# Shaping a minibinder against Protein ApaG

An arginine on one strand of Protein ApaG offers a positive charge beside a stretch of small polar and hydrophobic side chains. Our 81-residue helical minibinder is modelled across this surface. All structures and outcomes here are computed, so every statement about binding is a prediction from a modelled interface, not a measurement.

Target: MDVSQPRIQIQVHTKYVEEQSNPELARYIFAYIITIKNHSSESVQLLSRRWLITDANGKQISVEGDGVVGQQPFIDAGDEYTYSSGTALDTPVGVMQGQYIMHDAQGKEFVVEIEPFRLAVPNILN

Starting binder: QERRELIFEAFEGGLFDDPVALAIAFYEQGLITFEELRAIIKSYLELFEEVLNSENAPSRSVIRQYKELKRLFEEIERENQ

The predicted pose of the binder on its target:
Amino acid sequence: MDVSQPRIQIQVHTKYVEEQSNPELARYIFAYIITIKNHSSESVQLLSRRWLITDANGKQISVEGDGVVGQQPFIDAGDEYTYSSGTALDTPVGVMQGQYIMHDAQGKEFVVEIEPFRLAVPNILN
Amino acid sequence: QERRELIFEAFEGGLFDDPVALAIAFYEQGLITFEELRAIIKSYLELFEEVLNSENAPSRSVIRQYKELKRLFEEIERENQ
């Protein structure tokens, strides 16, 4: 049935960007790629995003805004949308989590949770 | 204050909405060098390459975004020649 709430899958890949980071100034840059997969039988539209970013000291930054990368894409049934973005942390480890606000094919708003994912400098040791 | 919305508010907030577009804008405003712009774009290109080589087989949208970024990188390299 194509009238139920759309099933959306989020996939995330991250990378520490050593060349753009400066640990002496507490600047740790991470790149990430997000793919949003529409597993439903109807088109959806991404309208806005909300992020909560938590560093290793417990400092939290909330960010929200319209679209992603300047776009509010429609994602057709069975299709997907990929974009890349970045984050700066004051610590070598942190967590991002958040929400996408979307519209279904009838224009009804629904929320897609973005499960927490870790940002970490590799080999940050014991 | 306008500079803060484009450059430092995202940076202080820890999120770069469109890092490549931001880097291009910084370069056009003289805030970063050409080499810095190239390095930023290359960092994202390398992440796409890692995803394309992962065991989870890349999706079509990942391939499409990689190709577009790669085309941009090649244009930037030609302009520096």

Changes are always to the binder, and each variant is built on and compared with the best design so far.

## Helices 3 and 4 against the target's strands

We first evaluate Glu46 to Gln, Val62 to Leu and Gln65 to Leu. This variant is predicted to bind far more weakly than the start. Val62 and Gln65, in helix 4, originally rest on target Thr82, while Glu46 grazes target Lys15. The variant has no reliable placement, so its contacts cannot explain the drop.

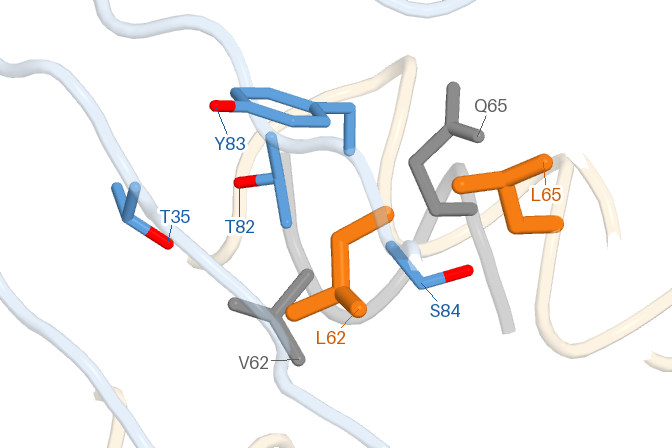
Val62 to Leu and Gln65 to Leu near target Thr82, with old side chains gray, new ones orange and target residues blue. The close-ups each come from a single predicted structure, whose polar contacts are dashed; the text counts only contacts that most of the models share.

Changing Ser43 to Tyr, Tyr44 to His and Ser59 to Gln greatly hurts predicted binding. Tyr44, in helix 3, had covered target Ala31, Ser84 and Ser85, hydrogen bonding to the Ser85 backbone. The shorter histidine may not reach, but with no trustworthy pose that is a guess.

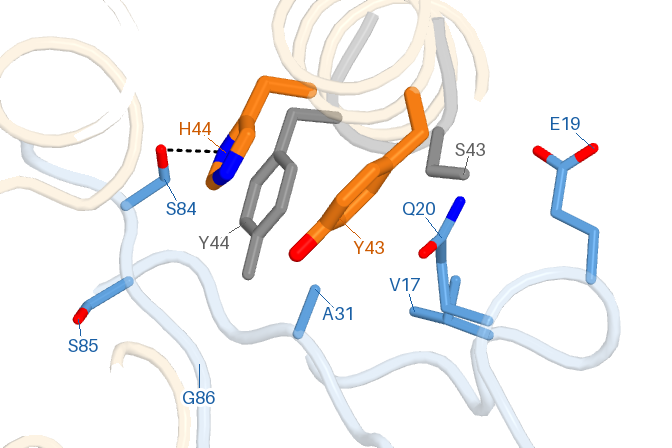
Tyr44 to His and Ser43 to Tyr near target Val17, Ala31 and Ser85.

Carrying Phe11 to Ile, Gly14 to Met and Val62 to His, the binder forms a much weaker predicted interaction. Its position is again uncertain. Loop residue Gly14 had made backbone hydrogen bonds with target Thr87 and Ala88, in a geometry that a side chain might disturb.

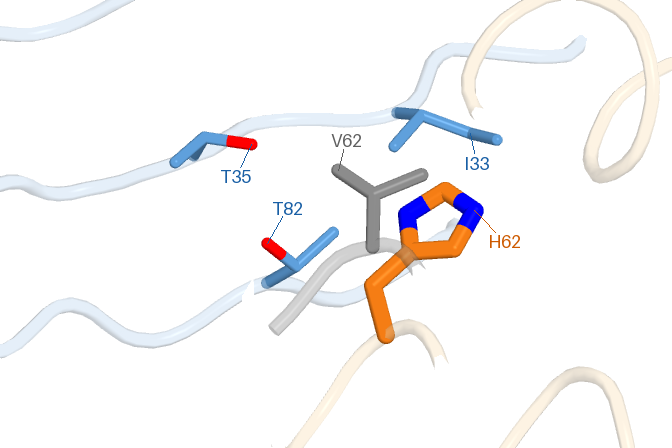
Val62 to His near target Ile33, Thr35 and Thr82.

After Phe11 to Leu, Leu47 to Arg and Phe48 to Met, modelled binding falls sharply. No dependable pose emerges. Leu47 and Phe48 had flanked target Ile33, and arginine plausibly suits neither that hydrophobic patch nor nearby target Lys15. We still hold the starting design.

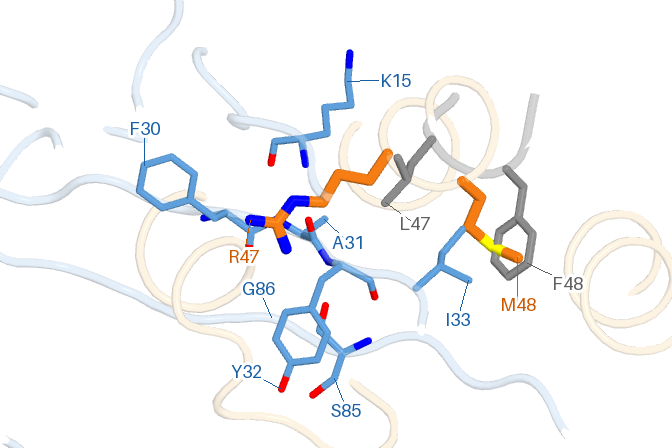
Leu47 to Arg and Phe48 to Met, overlaid on the earlier pose, near target Lys15 and Ile33.

## The first loop and the face of helix 3

For Phe16 to Gly, Ser43 to Ala and Glu50 to Asp, the prediction is an increase in binding. Position 16 gives up its contacts with target Ile29 and Ser85 through Thr87, Asp50 loses the salt bridge to target Lys15, and Ala43 still meets target Val17. Meanwhile, helix 1 engages: binder Arg4, Ile7 and Phe8 reach target Ser21, Gln20 and Ala88, respectively. Removing the loop's ring may let that helix settle, though no change is isolated. We carry all three forward.

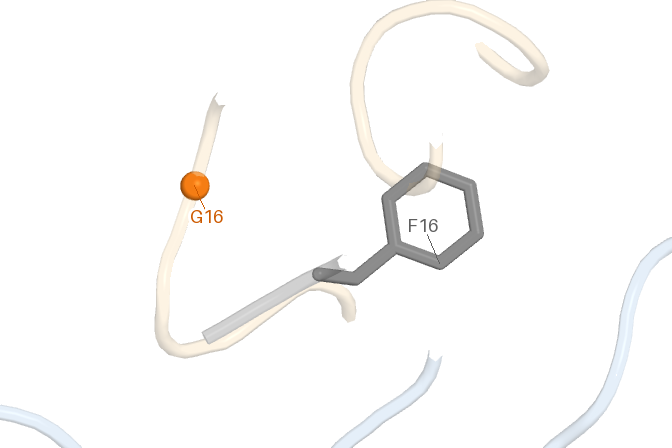
Phe16 to Gly, with the old binder overlaid on the new pose and no target residue close enough to draw.

Next we evaluate Gly13 to Glu, Ala25 to Arg and Leu47 to His. This binder is predicted to bind more weakly. Neither Glu13 nor Arg25 holds a target contact. His47 keeps most of leucine's neighbours but loses target His13, and its polar ring may fit the patch less well. The new Arg4 and Ile7 contacts also disappear.

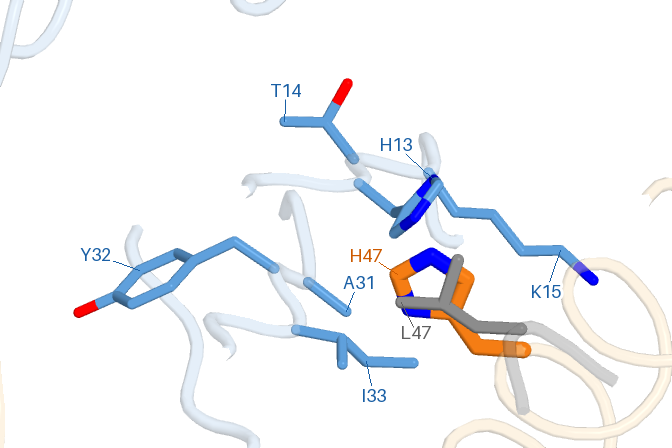
Leu47 to His near target His13, Ala31 and Ile33.

Changing Ala39 to Thr, Glu46 to Asp and Ser59 to Asn is neutral for predicted binding. Thr39 leans on target Glu19, and loop residue Asn59 trades a hydrogen bond to target Glu80 for bonds to target Gln11 and Lys37. The shorter Asp46 loses its salt bridge to target Lys15. Gains and losses may cancel, and we keep the previous design.

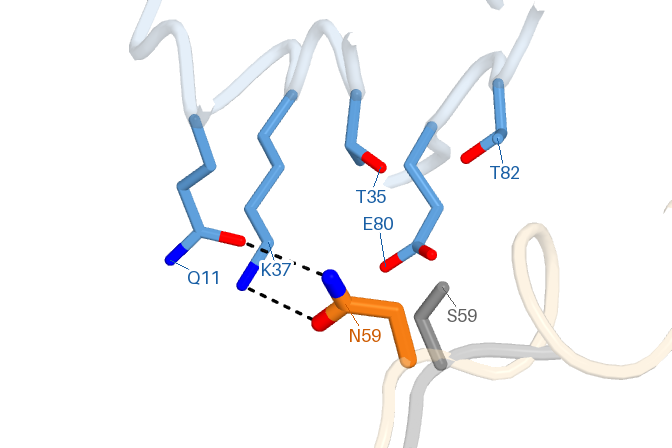
Ser59 to Asn near target Gln11, Lys37 and Glu80.

## Helices 1 and 2 and their neighbours

With Pro19 to Asp, Glu36 to Asp and Phe48 to Met, the predicted interaction is far weaker. Pro19, in helix 2, had lain against target Ser85, and Phe48 against target Ile33 and Ser84. Losing either ring could loosen the fit, but the variant cannot be placed reliably.

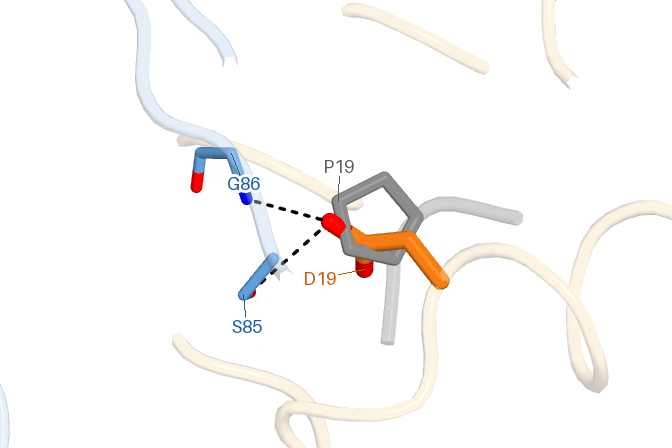
Pro19 to Asp near target Ser85 and Gly86.

Following Phe11 to Thr, Val51 to Gln and Ser61 to Trp, modelled binding drops steeply. The pose is unresolved. Phe11, in helix 1, had covered target Ile29, Gly86 and Thr87, too broad a surface perhaps for threonine. Ser61 had hydrogen bonded to target Glu80 and Thr82, where tryptophan may lack room.

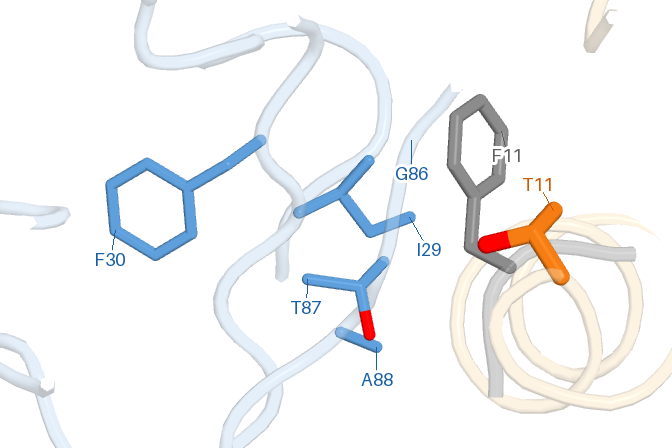
Phe11 to Thr, overlaid on the earlier pose, near target Ile29, Gly86 and Thr87.

Phe8 to Trp, Leu47 to Phe and Asp50 to Glu together give a predicted increase in binding. Trp8 keeps target Ile29, leaves target Arg27 and Ala88, and adds packing and a hydrogen bond with target Gln20. Phe47 meets the same residues as leucine, perhaps filling the space better. The longer Glu50 restores the salt bridge to target Lys15. Any of these could contribute, and this becomes the best design so far.

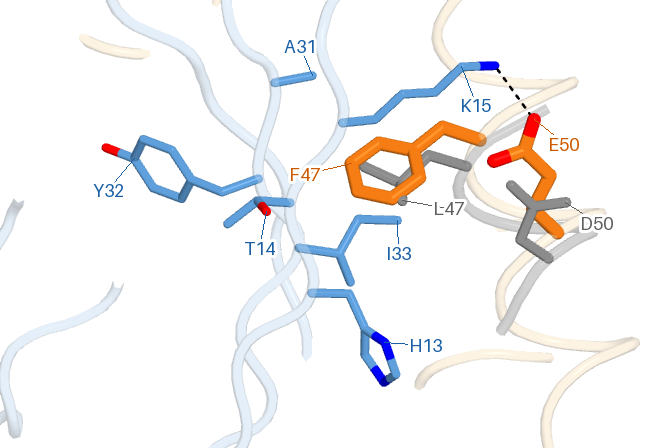
Leu47 to Phe and Asp50 to Glu near target His13, Lys15 and Ile33.

We now evaluate Arg4 to Tyr, Asp17 to Gly and Val51 to Ile. Weaker binding is predicted. Tyr4 swaps a hydrogen bond to the target's Glu19 backbone for one to Gln20, and Ile51 adds contact with target Ile33. However, loop residue Asp17 had paired with target Arg49 and hydrogen bonded to target Val69 and Ser85. Glycine only brushes Val69, a loss that probably outweighs the gains.

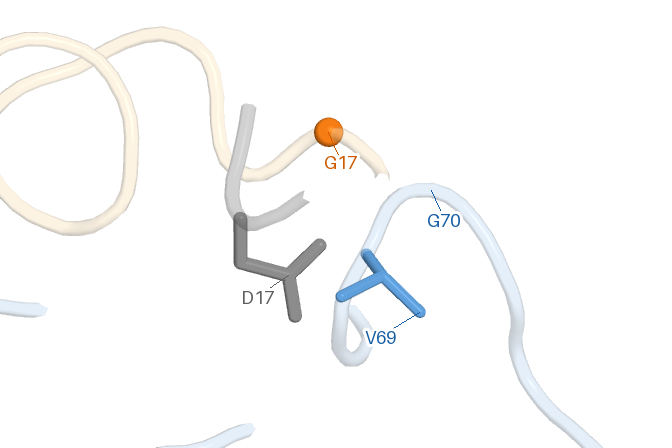
Asp17 to Gly, with the old binder overlaid on the new pose, near target Val69 and Gly70.

## Around target Ile33 and Thr82

Changing Phe47 to Leu, Phe48 to Asn and Gln65 to Asp severely hurts predicted binding. The binder shifts, Asn48 loses target Ser84, and Asp65 scarcely reaches target Thr82. Leu47 keeps its neighbours and served in earlier designs, so suspicion falls more on the other two changes.

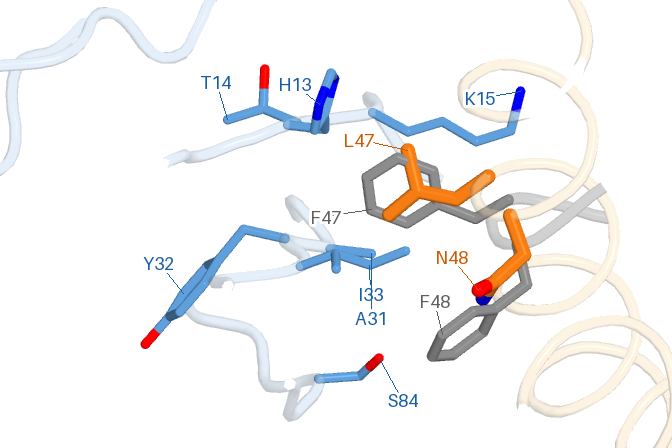
Phe47 to Leu and Phe48 to Asn near target Ala31, Ile33 and Ser84.

Carrying Glu9 to Asp, Ala39 to Val and Phe48 to Ile, the binder forms a far weaker modelled interaction. Asp9 gains a salt bridge to target Arg27, and Val39 stays peripheral. Ile48 keeps target Ile33 but loses Ser84, suggesting that hydrophobicity without the ring's reach is insufficient.

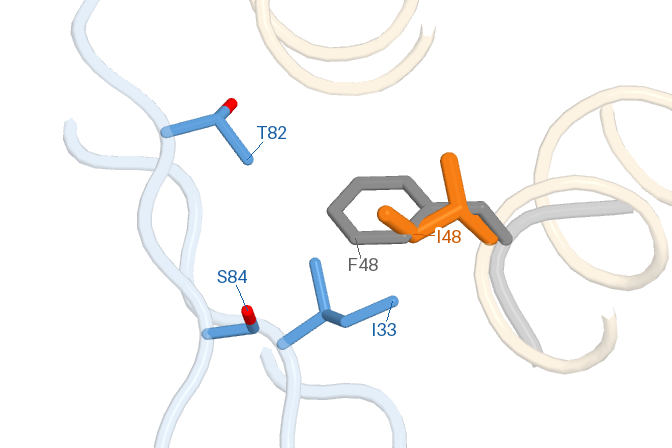
Phe48 to Ile near target Ile33, Thr82 and Ser84.

After Phe11 to Tyr, Glu46 to Leu and Ser61 to Asn, predicted binding moves far downward. Tyr11 adds target Ile29, while Leu46 makes no lasting contact. Asn61 bonds only to the target's Glu80 backbone, losing serine's hold on Tyr81 and Thr82. The binder shifts, possibly because this spot needs a small side chain.

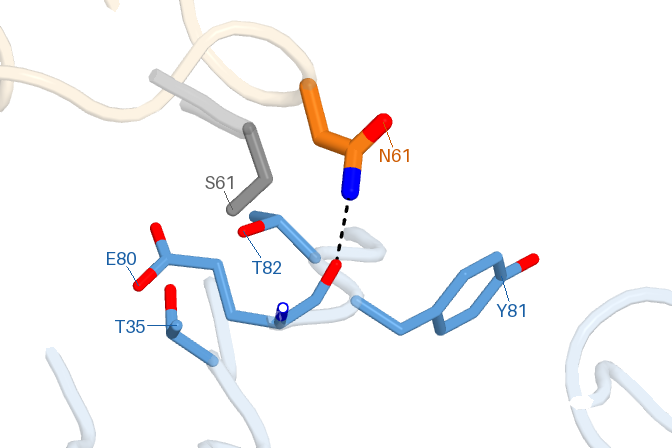
Ser61 to Asn near target Glu80, Tyr81 and Thr82.

## Binder positions 17 and 47

For Asp17 to Gly, Phe47 to His and Ser59 to Ala, the prediction is a large decrease. The changes remove the side chains that paired with target Arg49 and Glu80 and put a polar ring beside target Ile33. No credible pose is available to show which matters most.

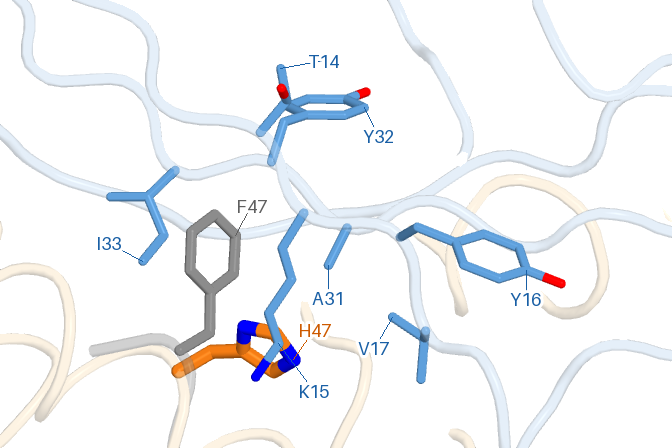
Phe47 to His, overlaid on the earlier pose, near target Lys15, Ala31 and Ile33.

We evaluate Arg4 to Tyr, Asp17 to Gly and Phe47 to His. This binder is predicted to bind far more weakly. Tyr4 touches target Gln20, and His47 adds a hydrogen bond to the target's Thr14 backbone. Yet the Arg49 salt bridge is gone, as is binder Tyr44's bond to target Ser85. The earlier Tyr4 and Gly17 variant fell less, so His47 may add harm, although that variant also carried Ile51.

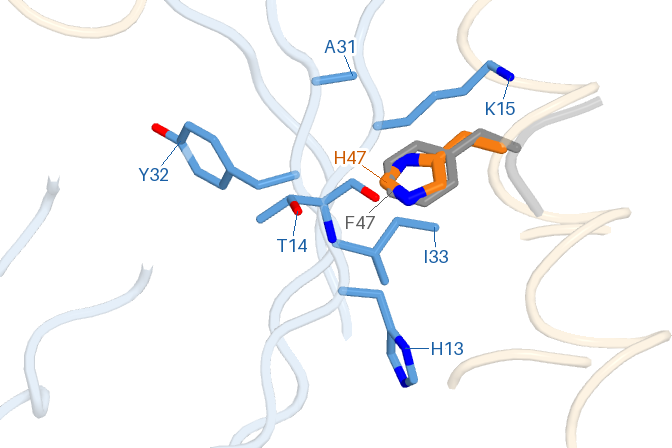
Phe47 to His near target Thr14, Ala31 and Ile33.

## The whole interface

The best design differs from the start by Phe8 to Trp, Phe16 to Gly, Ser43 to Ala and Leu47 to Phe. Its interface is modelled with confidence, and it is predicted to bind far more strongly than the start.

Final binder: QERRELIWEAFEGGLGDDPVALAIAFYEQGLITFEELRAIIKAYLEFFEEVLNSENAPSRSVIRQYKELKRLFEEIERENQ

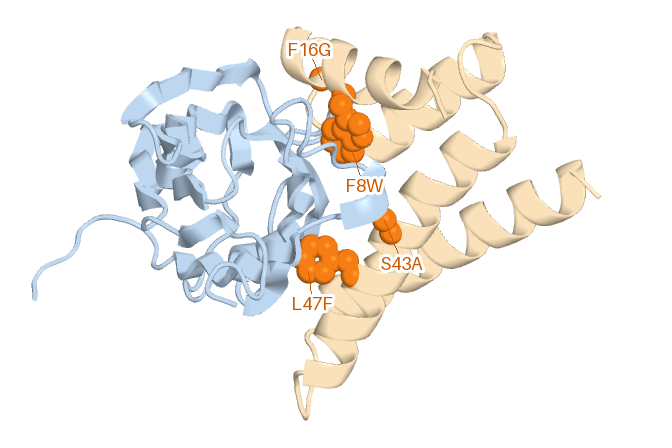
The final complex, with the target pale blue, the binder pale orange and side chains that differ from the start as orange spheres.

Because changes came in groups, each preference is an inference. The predictions favor aromatic binder residues at 44, 47 and 48, covering target Ala31, Ile33, Ser84 and Ser85. They also favor Trp8 against target Gln20 and Ile29, Phe11 over target Gly86 and Thr87, and glycine at binder position 16.

Around these rings, the favored polar contacts are binder Asp17 with target Arg49, binder Glu50 with target Lys15, and a small serine at binder position 61 with target Glu80 and Thr82. The predictions argue against polar side chains at 47, replacing the phenylalanine at 11 or 48, enlarging Ser61, and giving up Asp17 for new contacts elsewhere.